Designing a nanobody against a phage tail assembly protein

A surface that mixes greasy and charged side chains poses an awkward problem: a binder must cover the hydrocarbon without stripping water from charges it cannot pair. This site, on a phage tail assembly protein from an unclassified Ciceribacter, presented such a mixture, with valines and leucines among acidic and basic residues. All structures and effects on binding described here came from computation, and none was tested experimentally.

The target sequence, possibly a single domain, was: MTDVIKYTLKSPVNLSSGVKLTEVTLREPEVGDMIAVEDSGGGETARVAHLLARMCDMDRADFALIKSRDAQAMKAKADKKWGNEEQDGGNSPS

The starting nanobody (VHH) was: QVQLVESGGGLVQAGGSLRLSCAASGNIGGLNPMGWYRQTPGSQRELVATILVTRYGVAGNTNYVDSVKGRFTISGDNAKNTVYLQMSSLKPEDTAVYYCNLLRLPSPGYPEEDYWGQGTQVTVSS

Here is the predicted structure of the unmutated complex.
């Protein structure tokens, strides 16, 4: 639990609760998060948003208020830190 | 479940200072507005100050009612689920019962939940 991304929103949002959200904390995704996202279905945008919401421990309706440029920045940071990109590993011919 | 333990209230002369503490025990959610409301007899509870906390510490999102801005400061302990209200330049009008609140915002599998402390009396004498 010690390895998180703290991300400051470029566009703070007002949640339906009345909270002004200016910073989120993303934890490393777990296999259970991937399964839940897969089970919920939807297109790629919805699945990425669902995964990010789970990583922020946020309800999906609240996460949906976050601006797309912030969500894209979160995903980019998470991919860099935790390797969500598939690595082109050592199977290359040599 | 969350339990809230308040401390730090009391009697103080106008112009003085008090520090309220509220410790949350139990499993908090990913986003928890936490802070203080106050109530005088015959009135509804009024927001005083909130700060956003997570199990990873304070998220840095503060909110104050206008009447306390510049006099009260809400803060949190990064290692603990504890928030503090530093009250300075106290006025007789600040006399009230102060309640700690934690609103656990919804997250996957967990609905919204609202927790209150028992209240602590702050009395500011002239």
């Amino acid at each position: 639990m010690t390895d998180v991304i703290k991300y400051t929103l470029k566009s703070p949002v007002n949640l339906s609760s009345g909270v002004k959200l200016t910073e989120v904390t993303l934890r490393e995704p777990e296999v259970g998060d991937m399964i839940a996202v897969e089970d919920s279905g939807g297109g790629e945008t919805a699945r990425v948003a669902h995964l990010l919401a789970r990583m922020c421990d946020m309800d999906r309706a609240d996460f949906a208020l976050i601006k797309s440029r912030d969500a894209q920045a979160m995903k980019a940071k998470a991919d860099k830190k935790w390797g969500n990109e598939e690595q082109d590993g050592g199977n290359s011919p040599s | 479940q969350v339990q809230l333990v308040e401390s730090g209230g009391g009697l103080v002369q106008a112009g003085g200072s008090l520090r309220l503490s509220c410790a949350a025990s139990g499993n908090i959610g990913g986003l928890n507005p936490m802070g203080w409301y106050r109530q005088t007899p015959g009135s509804q509870r009024e927001l005083v100050a909130t700060i956003l906390v997570t199990r990873y510490g304070v998220a840095g999102n503060t909110n104050y009612v206008d009447s306390v801005k510049g006099r009260f400061t809400i803060s949190g302990d990064n290692a603990k689920n504890t928030v503090y209200l530093q009250m300075s330049s106290l006025k007789p009008e600040d006399t009230a019962v102060y309640y700690c609140n934690l609103l656990r915002l919804p997250s996957p599998g967990y609905p919204e939940e609202d927790y209150w402390g028992q209240g602590t009396q702050v009395t500011v004498s002239s």

Residues were numbered sequentially along each chain, not by an antibody scheme. The nanobody began with its three binding loops against the target: Leu31 and Pro33 in CDR1, Leu52 and Tyr56 in CDR2, and residues 105 to 108 in CDR3 all made contact. Each round made two changes to the nanobody and was compared with the baseline, the best design up to that point.

Round 1. The changes p.Pro33Leu in CDR1 and p.Ser107Asp in CDR3 were predicted to impair binding. Pro33 had rested on target Val19 and Ser107 on target Asp57, but the variant could not be placed reliably. Setting one carboxylate beside another may have caused repulsion, although the leucine could also have contributed.

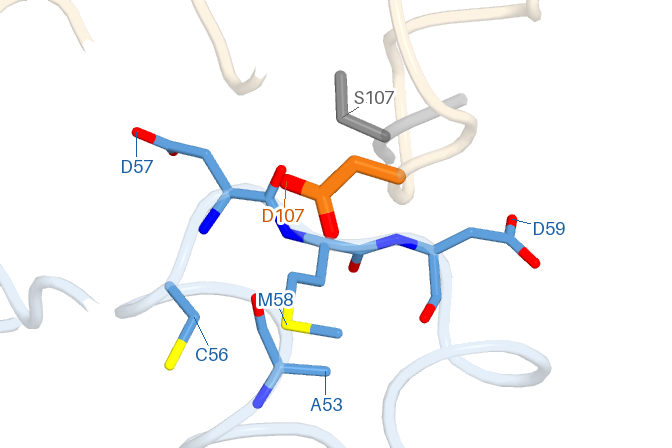
The change p.Ser107Asp, overlaid on the earlier pose near target Asp57, Met58 and Asp59, with the old side chain gray, the new one orange and target residues blue. Each close-up shows one of several predicted models, with close polar atoms joined by dashes; the text goes by what most predictions agree on, which may be fewer bonds.

Round 2. With p.Leu31Gly in CDR1 and p.Leu52Gly in CDR2, the nanobody was predicted to bind more weakly. Leu31 had covered target Leu21 and Met58, while Leu52 lay against target Val19. Glycine has no side chain to bury, so the loss of hydrophobic packing plausibly explained why no dependable complex emerged.

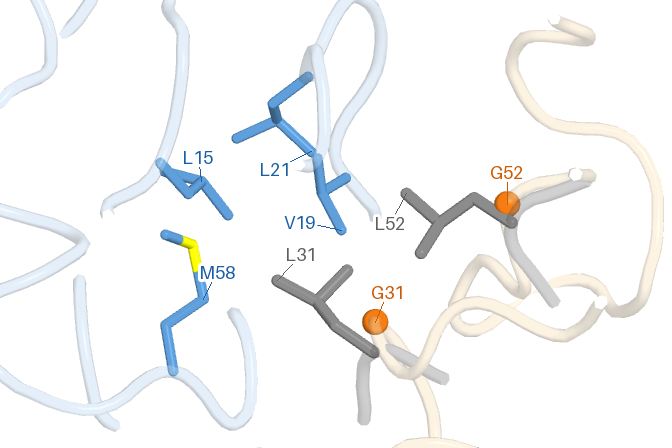
The changes p.Leu31Gly and p.Leu52Gly, overlaid on the earlier pose beside target Val19, Leu21 and Met58.

Round 3. Combining p.Gly30Ser in CDR1 with p.Leu105Trp in CDR3 was expected to hurt. Gly30 had only grazed target Asp57, and Leu105 had leaned on target Ser17. The variant's position was uncertain. Both replacements added bulk, and either might have crowded the interface or disturbed its loop.

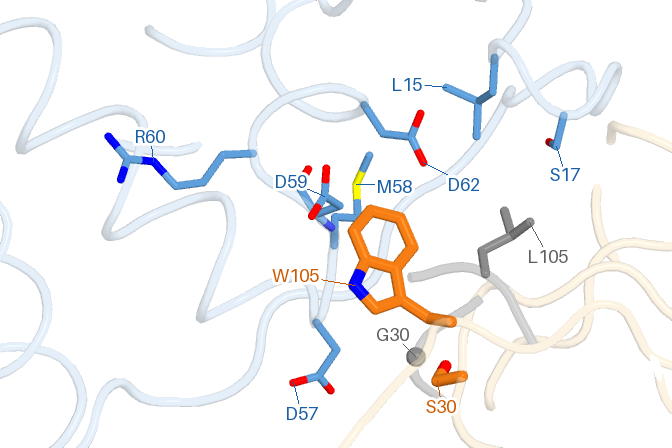
The changes p.Gly30Ser and p.Leu105Trp, overlaid on the earlier pose near target Leu15, Ser17 and Asp57.

Round 4. Two CDR3 changes, p.Pro106Lys and p.Pro108Glu, were predicted to improve binding and entered the baseline. Lys106 still lay against target Asp59, though proline's backbone hydrogen bond to it was lost. Glu108 kept the contact with target Arg54 and added a salt bridge to target Arg60, while also coming close to the like charge of Asp59. Better charge pairing probably outweighed these costs, but the credit could not be divided between the changes.

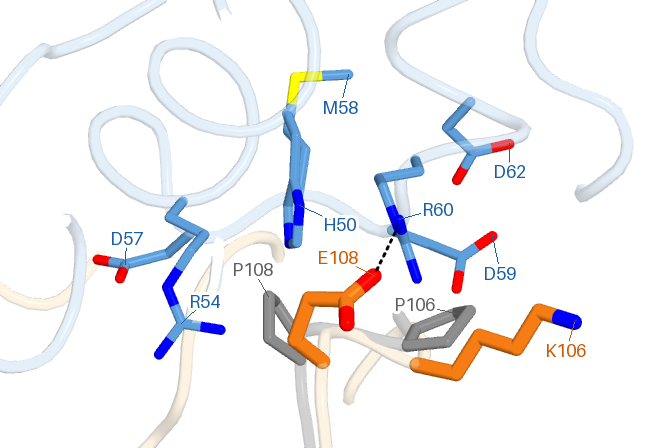
The changes p.Pro106Lys and p.Pro108Glu with target Arg54, Asp59 and Arg60.

Round 5. The variant carrying p.Tyr56Leu in CDR2 and p.Ser107Ala in CDR3 was predicted to bind far more weakly. Tyr56 had packed against target Val4 and Thr25, its backbone hydrogen-bonded to target Lys6, and Ser107 had touched target Met58. No trustworthy arrangement was found. Leucine lacks tyrosine's broad, flat ring and alanine lacks serine's hydroxyl, so either loss may have mattered.

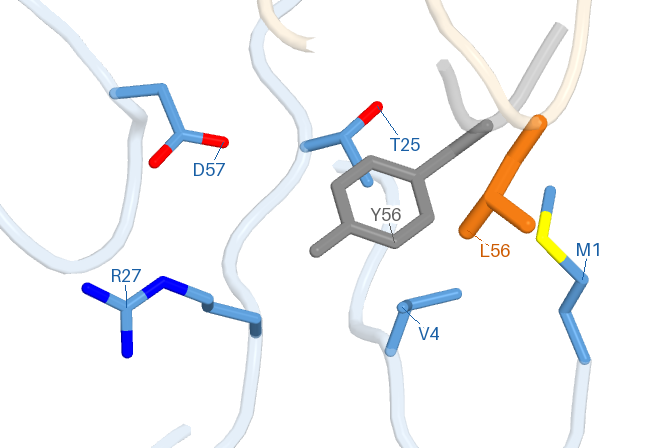
The change p.Tyr56Leu, overlaid on the earlier pose beside target Val4 and Thr25.

Round 6. Pairing p.Tyr56Leu with its CDR2 neighbor p.Ala59Gln gave a design inferior by the score. Nanobody Ala59 had been at the edge of contact with target Thr22 and Glu23, and again the complex was poorly defined. The change shared with round 5 suggested that leucine could not supply tyrosine's packing on target Val4 and Thr25.

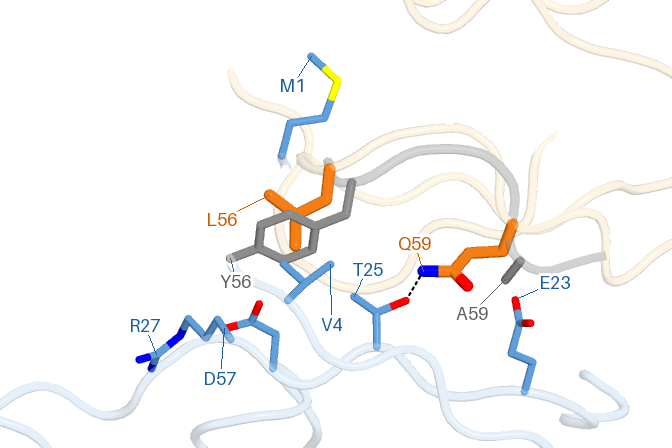
The changes p.Tyr56Leu and p.Ala59Gln with target Val4, Glu23 and Thr25.

Round 7. Introducing p.Pro33Ile in CDR1 and p.Leu103Asn in CDR3 yielded a nanobody predicted to bind more tightly, and both were kept. Ile33 sat on target Val19 as proline had, and position 103 made no consistent contact before or after. Elsewhere, the backbone of nanobody Ala59 gained a hydrogen bond to target Thr22, and Glu108 gained a backbone-to-backbone bond with target Met58. Leu31 lost its packing on that methionine, and nanobody Arg55 lost a salt bridge to target Asp57. The benefit may therefore have come indirectly, through resettling of the loops.

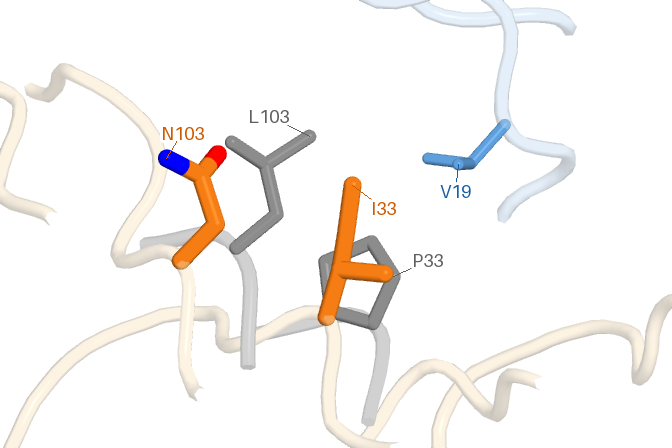
The changes p.Pro33Ile and p.Leu103Asn with target Val19.

Round 8. Restoring two prolines through p.Ile33Pro and p.Glu108Pro was expected to hurt. Position 33 still touched target Val19. Glu108, however, had been hydrogen-bonded to target His50 and the backbones of Met58 and Arg60, besides its salt bridge, whereas Pro108 merely rested on target Arg54. Leu52 also lost its packing and Tyr56 its bond to target Lys6. New hydrogen bonds from framework Asn61 to target Thr22 apparently did not compensate.

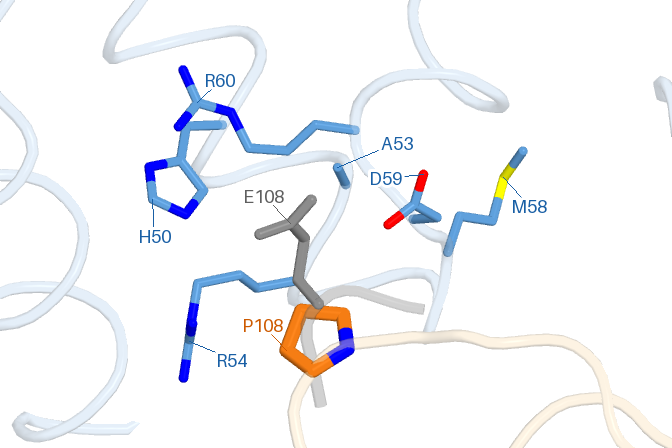
The change p.Glu108Pro with target His50, Arg54, Met58 and Arg60.

Round 9. A large impairment of binding was predicted for p.Gly30Arg with p.Glu108Arg. Gly30 had barely reached target Asp57, while Glu108 had engaged target His50, Arg54 and Arg60. The variant had no convincing placement. Reversing the charge at 108 would remove the salt bridge and confront two arginines with a third, a likely source of repulsion.

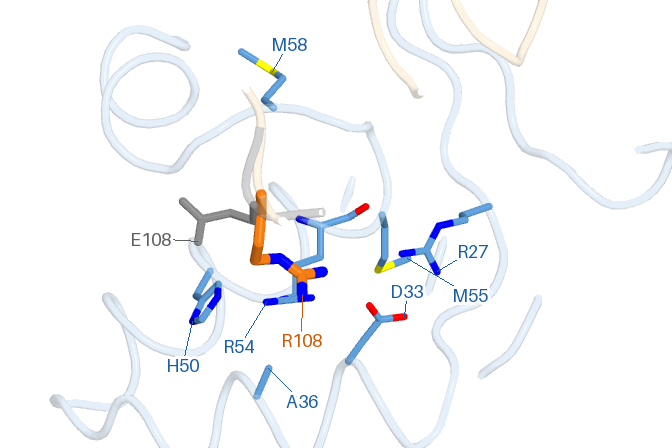
The change p.Glu108Arg, overlaid on the earlier pose near target His50, Arg54 and Met58.

Round 10. Together, p.Lys106Ser and p.Glu108Arg were expected to hurt severely. In this baseline Lys106 formed a salt bridge with target Asp59, so the changes removed the nanobody's partners for both Asp59 and the adjacent Arg60. The model settled on no clear binding mode, consistent with a need for complementary charges here.

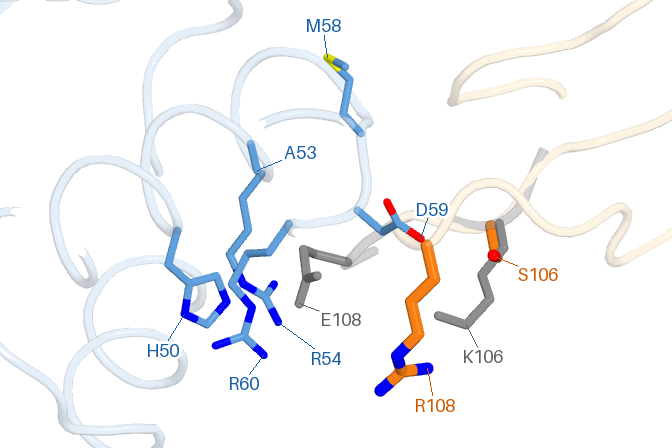
The changes p.Lys106Ser and p.Glu108Arg, overlaid on the earlier pose near target Arg54, Asp59 and Arg60.

Round 11. The design with p.Gly30Leu in CDR1 and p.Tyr110Trp in CDR3 was far inferior by the score. Both original residues had only brushed target Asp57, and the variant could not be positioned with confidence, so the contacts explained little. Larger nonpolar groups may have fitted poorly beside the carboxylate, or the loop may have needed glycine's flexibility.

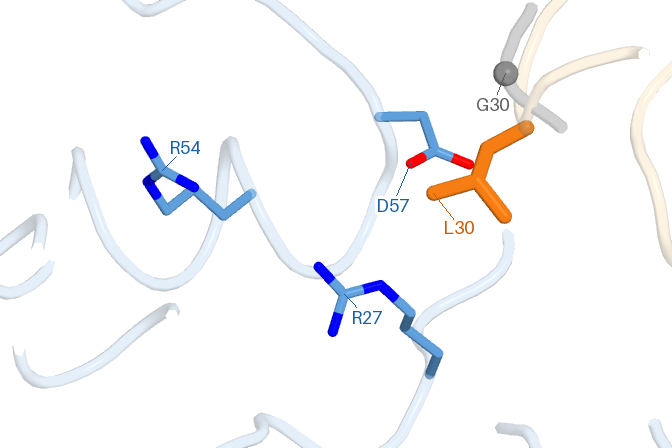
The change p.Gly30Leu, overlaid on the earlier pose near target Arg27, Arg54 and Asp57.

Round 12. The CDR3 changes p.Tyr110Asn and p.Glu113Tyr made a design superior by the score, which became the baseline. Asn110 gave up tyrosine's faint contact with target Asp57, neither residue at 113 touched the target consistently, and Leu105 lost its packing on target Ser17. These contacts did not explain the gain; an effect on the shape of CDR3 was one possibility.

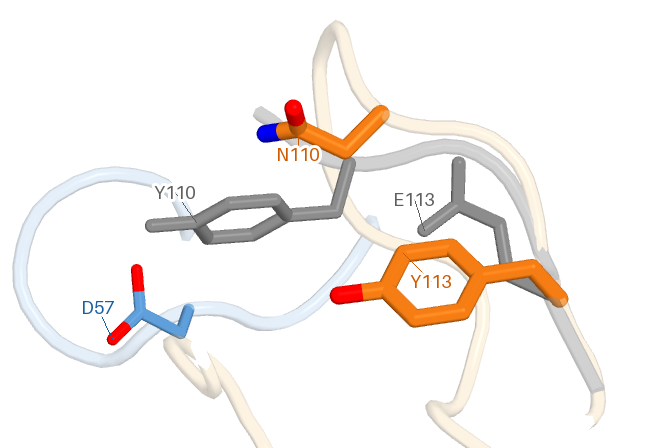
The changes p.Tyr110Asn and p.Glu113Tyr with target Asp57.

Round 13. In CDR2, p.Tyr56His and p.Ala59Arg were predicted to impair binding greatly. Tyr56 now spanned target Thr2, Val4 and Thr25, and nanobody Ala59 made backbone-to-backbone hydrogen bonds with target Thr22 and Glu23. No reliable structure of the complex resulted. Histidine's smaller, more polar ring may have covered less surface, while arginine may have obstructed the close approach of the backbones.

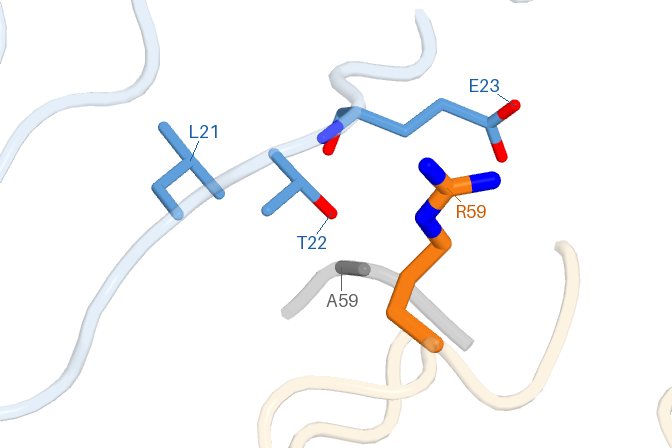
The change p.Ala59Arg, overlaid on the earlier pose beside target Leu21, Thr22 and Glu23.

Round 14. After p.Lys106Pro and p.Glu108Gly, the nanobody was predicted to bind much more weakly. Both salt bridges disappeared: Pro106 made no steady contact, and Gly108 only skimmed target Asp59 and Ala61. The nanobody shifted, and Tyr56 lost target Val4 and Lys6, although nanobody Arg55 regained its salt bridge to target Asp57 and CDR1 added contacts. The charged CDR3 pair thus seemed to help position the whole binder.

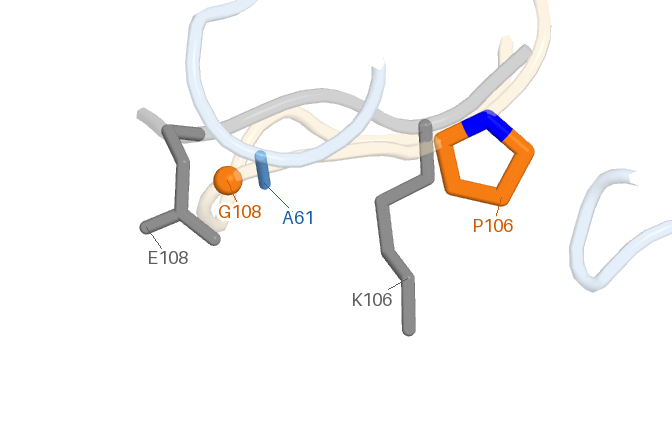
The changes p.Lys106Pro and p.Glu108Gly near target Ala61, with the old binder overlaid on the new pose.

Round 15. The pair p.Tyr56Gln and p.Leu105Ala was expected to hurt considerably. Leu105 had only light contact with target Leu15, Ser17 and Val19, whereas Tyr56 packed against three residues. The variant's placement was unresolved. Exchanging the ring for a flexible amide seemed the likelier cause, though shortening the leucine could not be excluded.

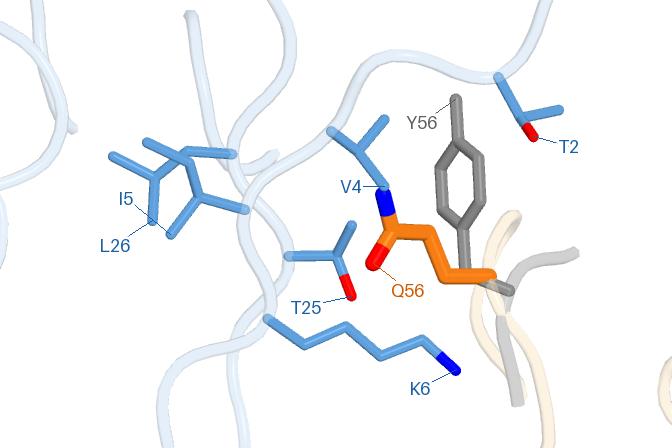
The change p.Tyr56Gln, overlaid on the earlier pose near target Thr2, Val4, Lys6 and Thr25.

Round 16. Far weaker binding was predicted for p.Gly30His with p.Ala59Arg. Gly30 had lain at the fringe of target Asp57, and nanobody Ala59 against the backbone of target Thr22 and Glu23. No well-defined complex formed in the model. Although arginine could in principle pair with Glu23, this result and round 13 hinted that small size mattered more at nanobody position 59.

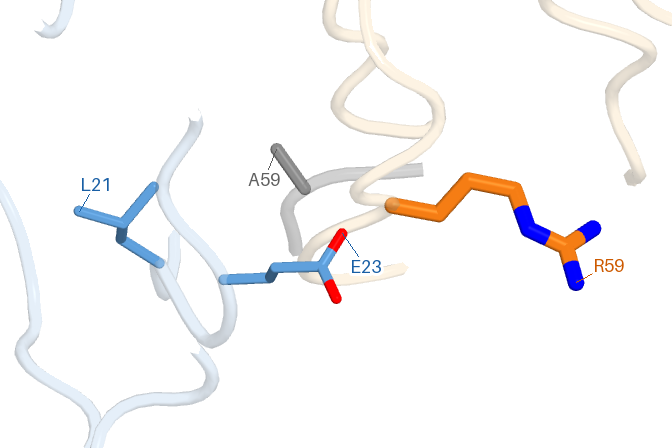
The change p.Ala59Arg, overlaid on the earlier pose beside target Leu21 and Glu23.

Round 17. Making p.Leu52Ser and p.Tyr56Arg in CDR2 left the design markedly inferior by the score. Leu52 had covered target Val19 and Leu21, and Tyr56 the patch around target Val4. The variant lacked a credible orientation. Serine probably left the first patch uncovered, while arginine would have brought positive charge toward target Lys6.

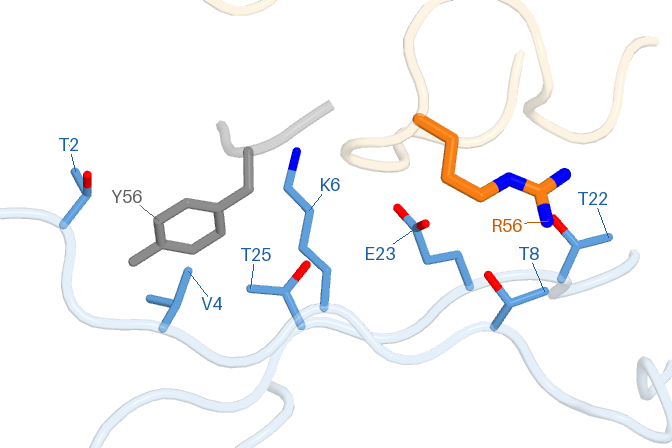
The change p.Tyr56Arg, overlaid on the earlier pose near target Val4, Lys6 and Thr25.

Round 18. The changes p.Tyr56Ser and p.Lys106Arg were predicted to impair binding sharply. The new contacts could not be established. Arginine preserved the charge with which Lys106 had paired with target Asp59, albeit in a different shape, while serine kept a hydroxyl but discarded the ring that lay on target Thr2, Val4 and Thr25. Loss of the ring was the more plausible explanation.

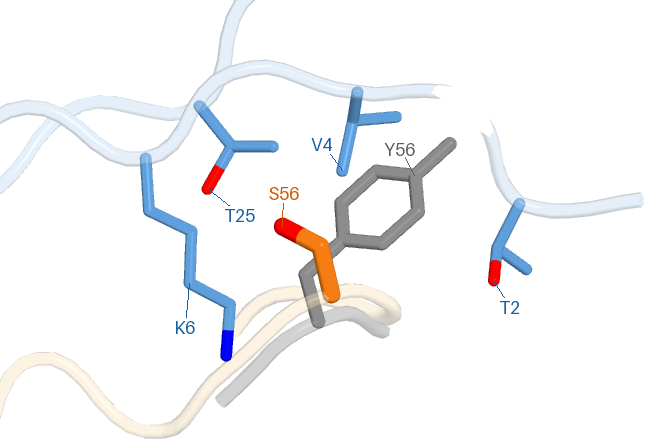
The change p.Tyr56Ser, overlaid on the earlier pose near target Thr2, Val4 and Thr25.

Round 19. With p.Leu31Ile and p.Glu108Tyr, binding was predicted to be much weaker. Leu31 had made only glancing contacts with target Leu15, Leu21, Asp57 and Met58, while Glu108 had held an extensive polar network. The resulting complex was too uncertain to interpret. Bulky, neutral tyrosine could not reproduce the salt bridge to target Arg60, which probably mattered more than the altered branching at 31.

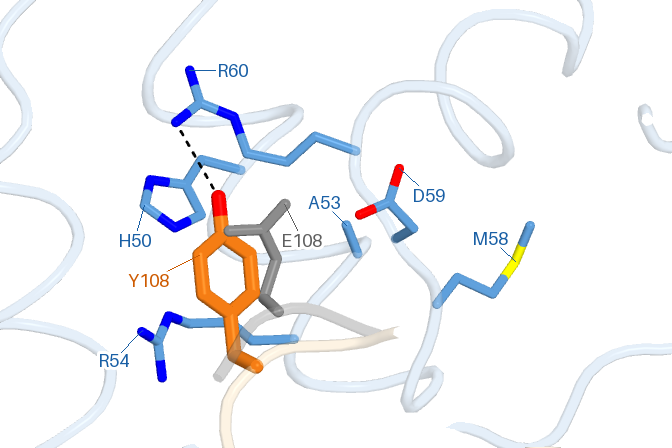
The changes p.Leu31Ile and p.Glu108Tyr's round is represented by p.Glu108Tyr, with target His50, Arg54 and Arg60.

The best design was that of round 12, carrying p.Pro33Ile, p.Leu103Asn, p.Pro106Lys, p.Pro108Glu, p.Tyr110Asn and p.Glu113Tyr. It was far superior to the start by the score, although its modeled interface was only moderately certain.

Its sequence was: QVQLVESGGGLVQAGGSLRLSCAASGNIGGLNIMGWYRQTPGSQRELVATILVTRYGVAGNTNYVDSVKGRFTISGDNAKNTVYLQMSSLKPEDTAVYYCNLNRLKSEGNPEYDYWGQGTQVTVSS

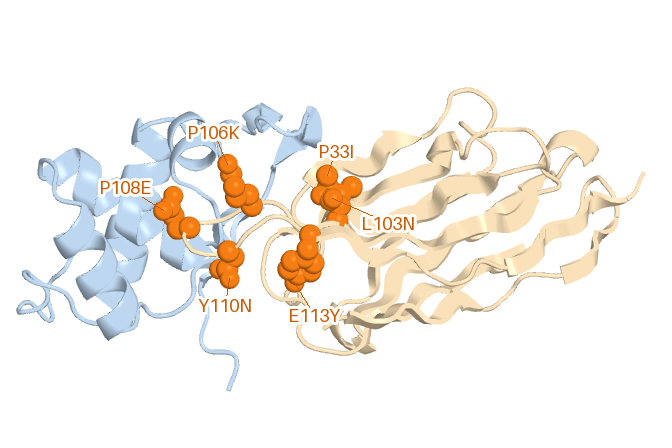
The whole final complex, with the target pale blue, the binder pale orange and side chains that differ from the start shown as orange spheres.

On this target, the predictions favored matched charges in CDR3: Lys106 opposite target Asp59, and Glu108 reaching target His50, Arg54 and Arg60, with a small Ser107 between them against target Asp57 and Met58. They also favored hydrophobic side chains, Ile33 and Leu52, over target Val19 and Leu21, and the ring of Tyr56 across target Thr2, Val4 and Thr25. A small residue at nanobody position 59 suited backbone pairing with target Thr22 and Glu23, while framework Asn61 hydrogen-bonded to target Lys20.

The predictions disfavored designs that replaced Tyr56, removed or reversed the negative charge at 108, stripped the hydrophobic side chain from 52, or enlarged the nanobody's Gly30 or Ala59. Because every change had a partner, these preferences remained inferences, best supported at positions 56 and 108, where several different replacements pointed the same way.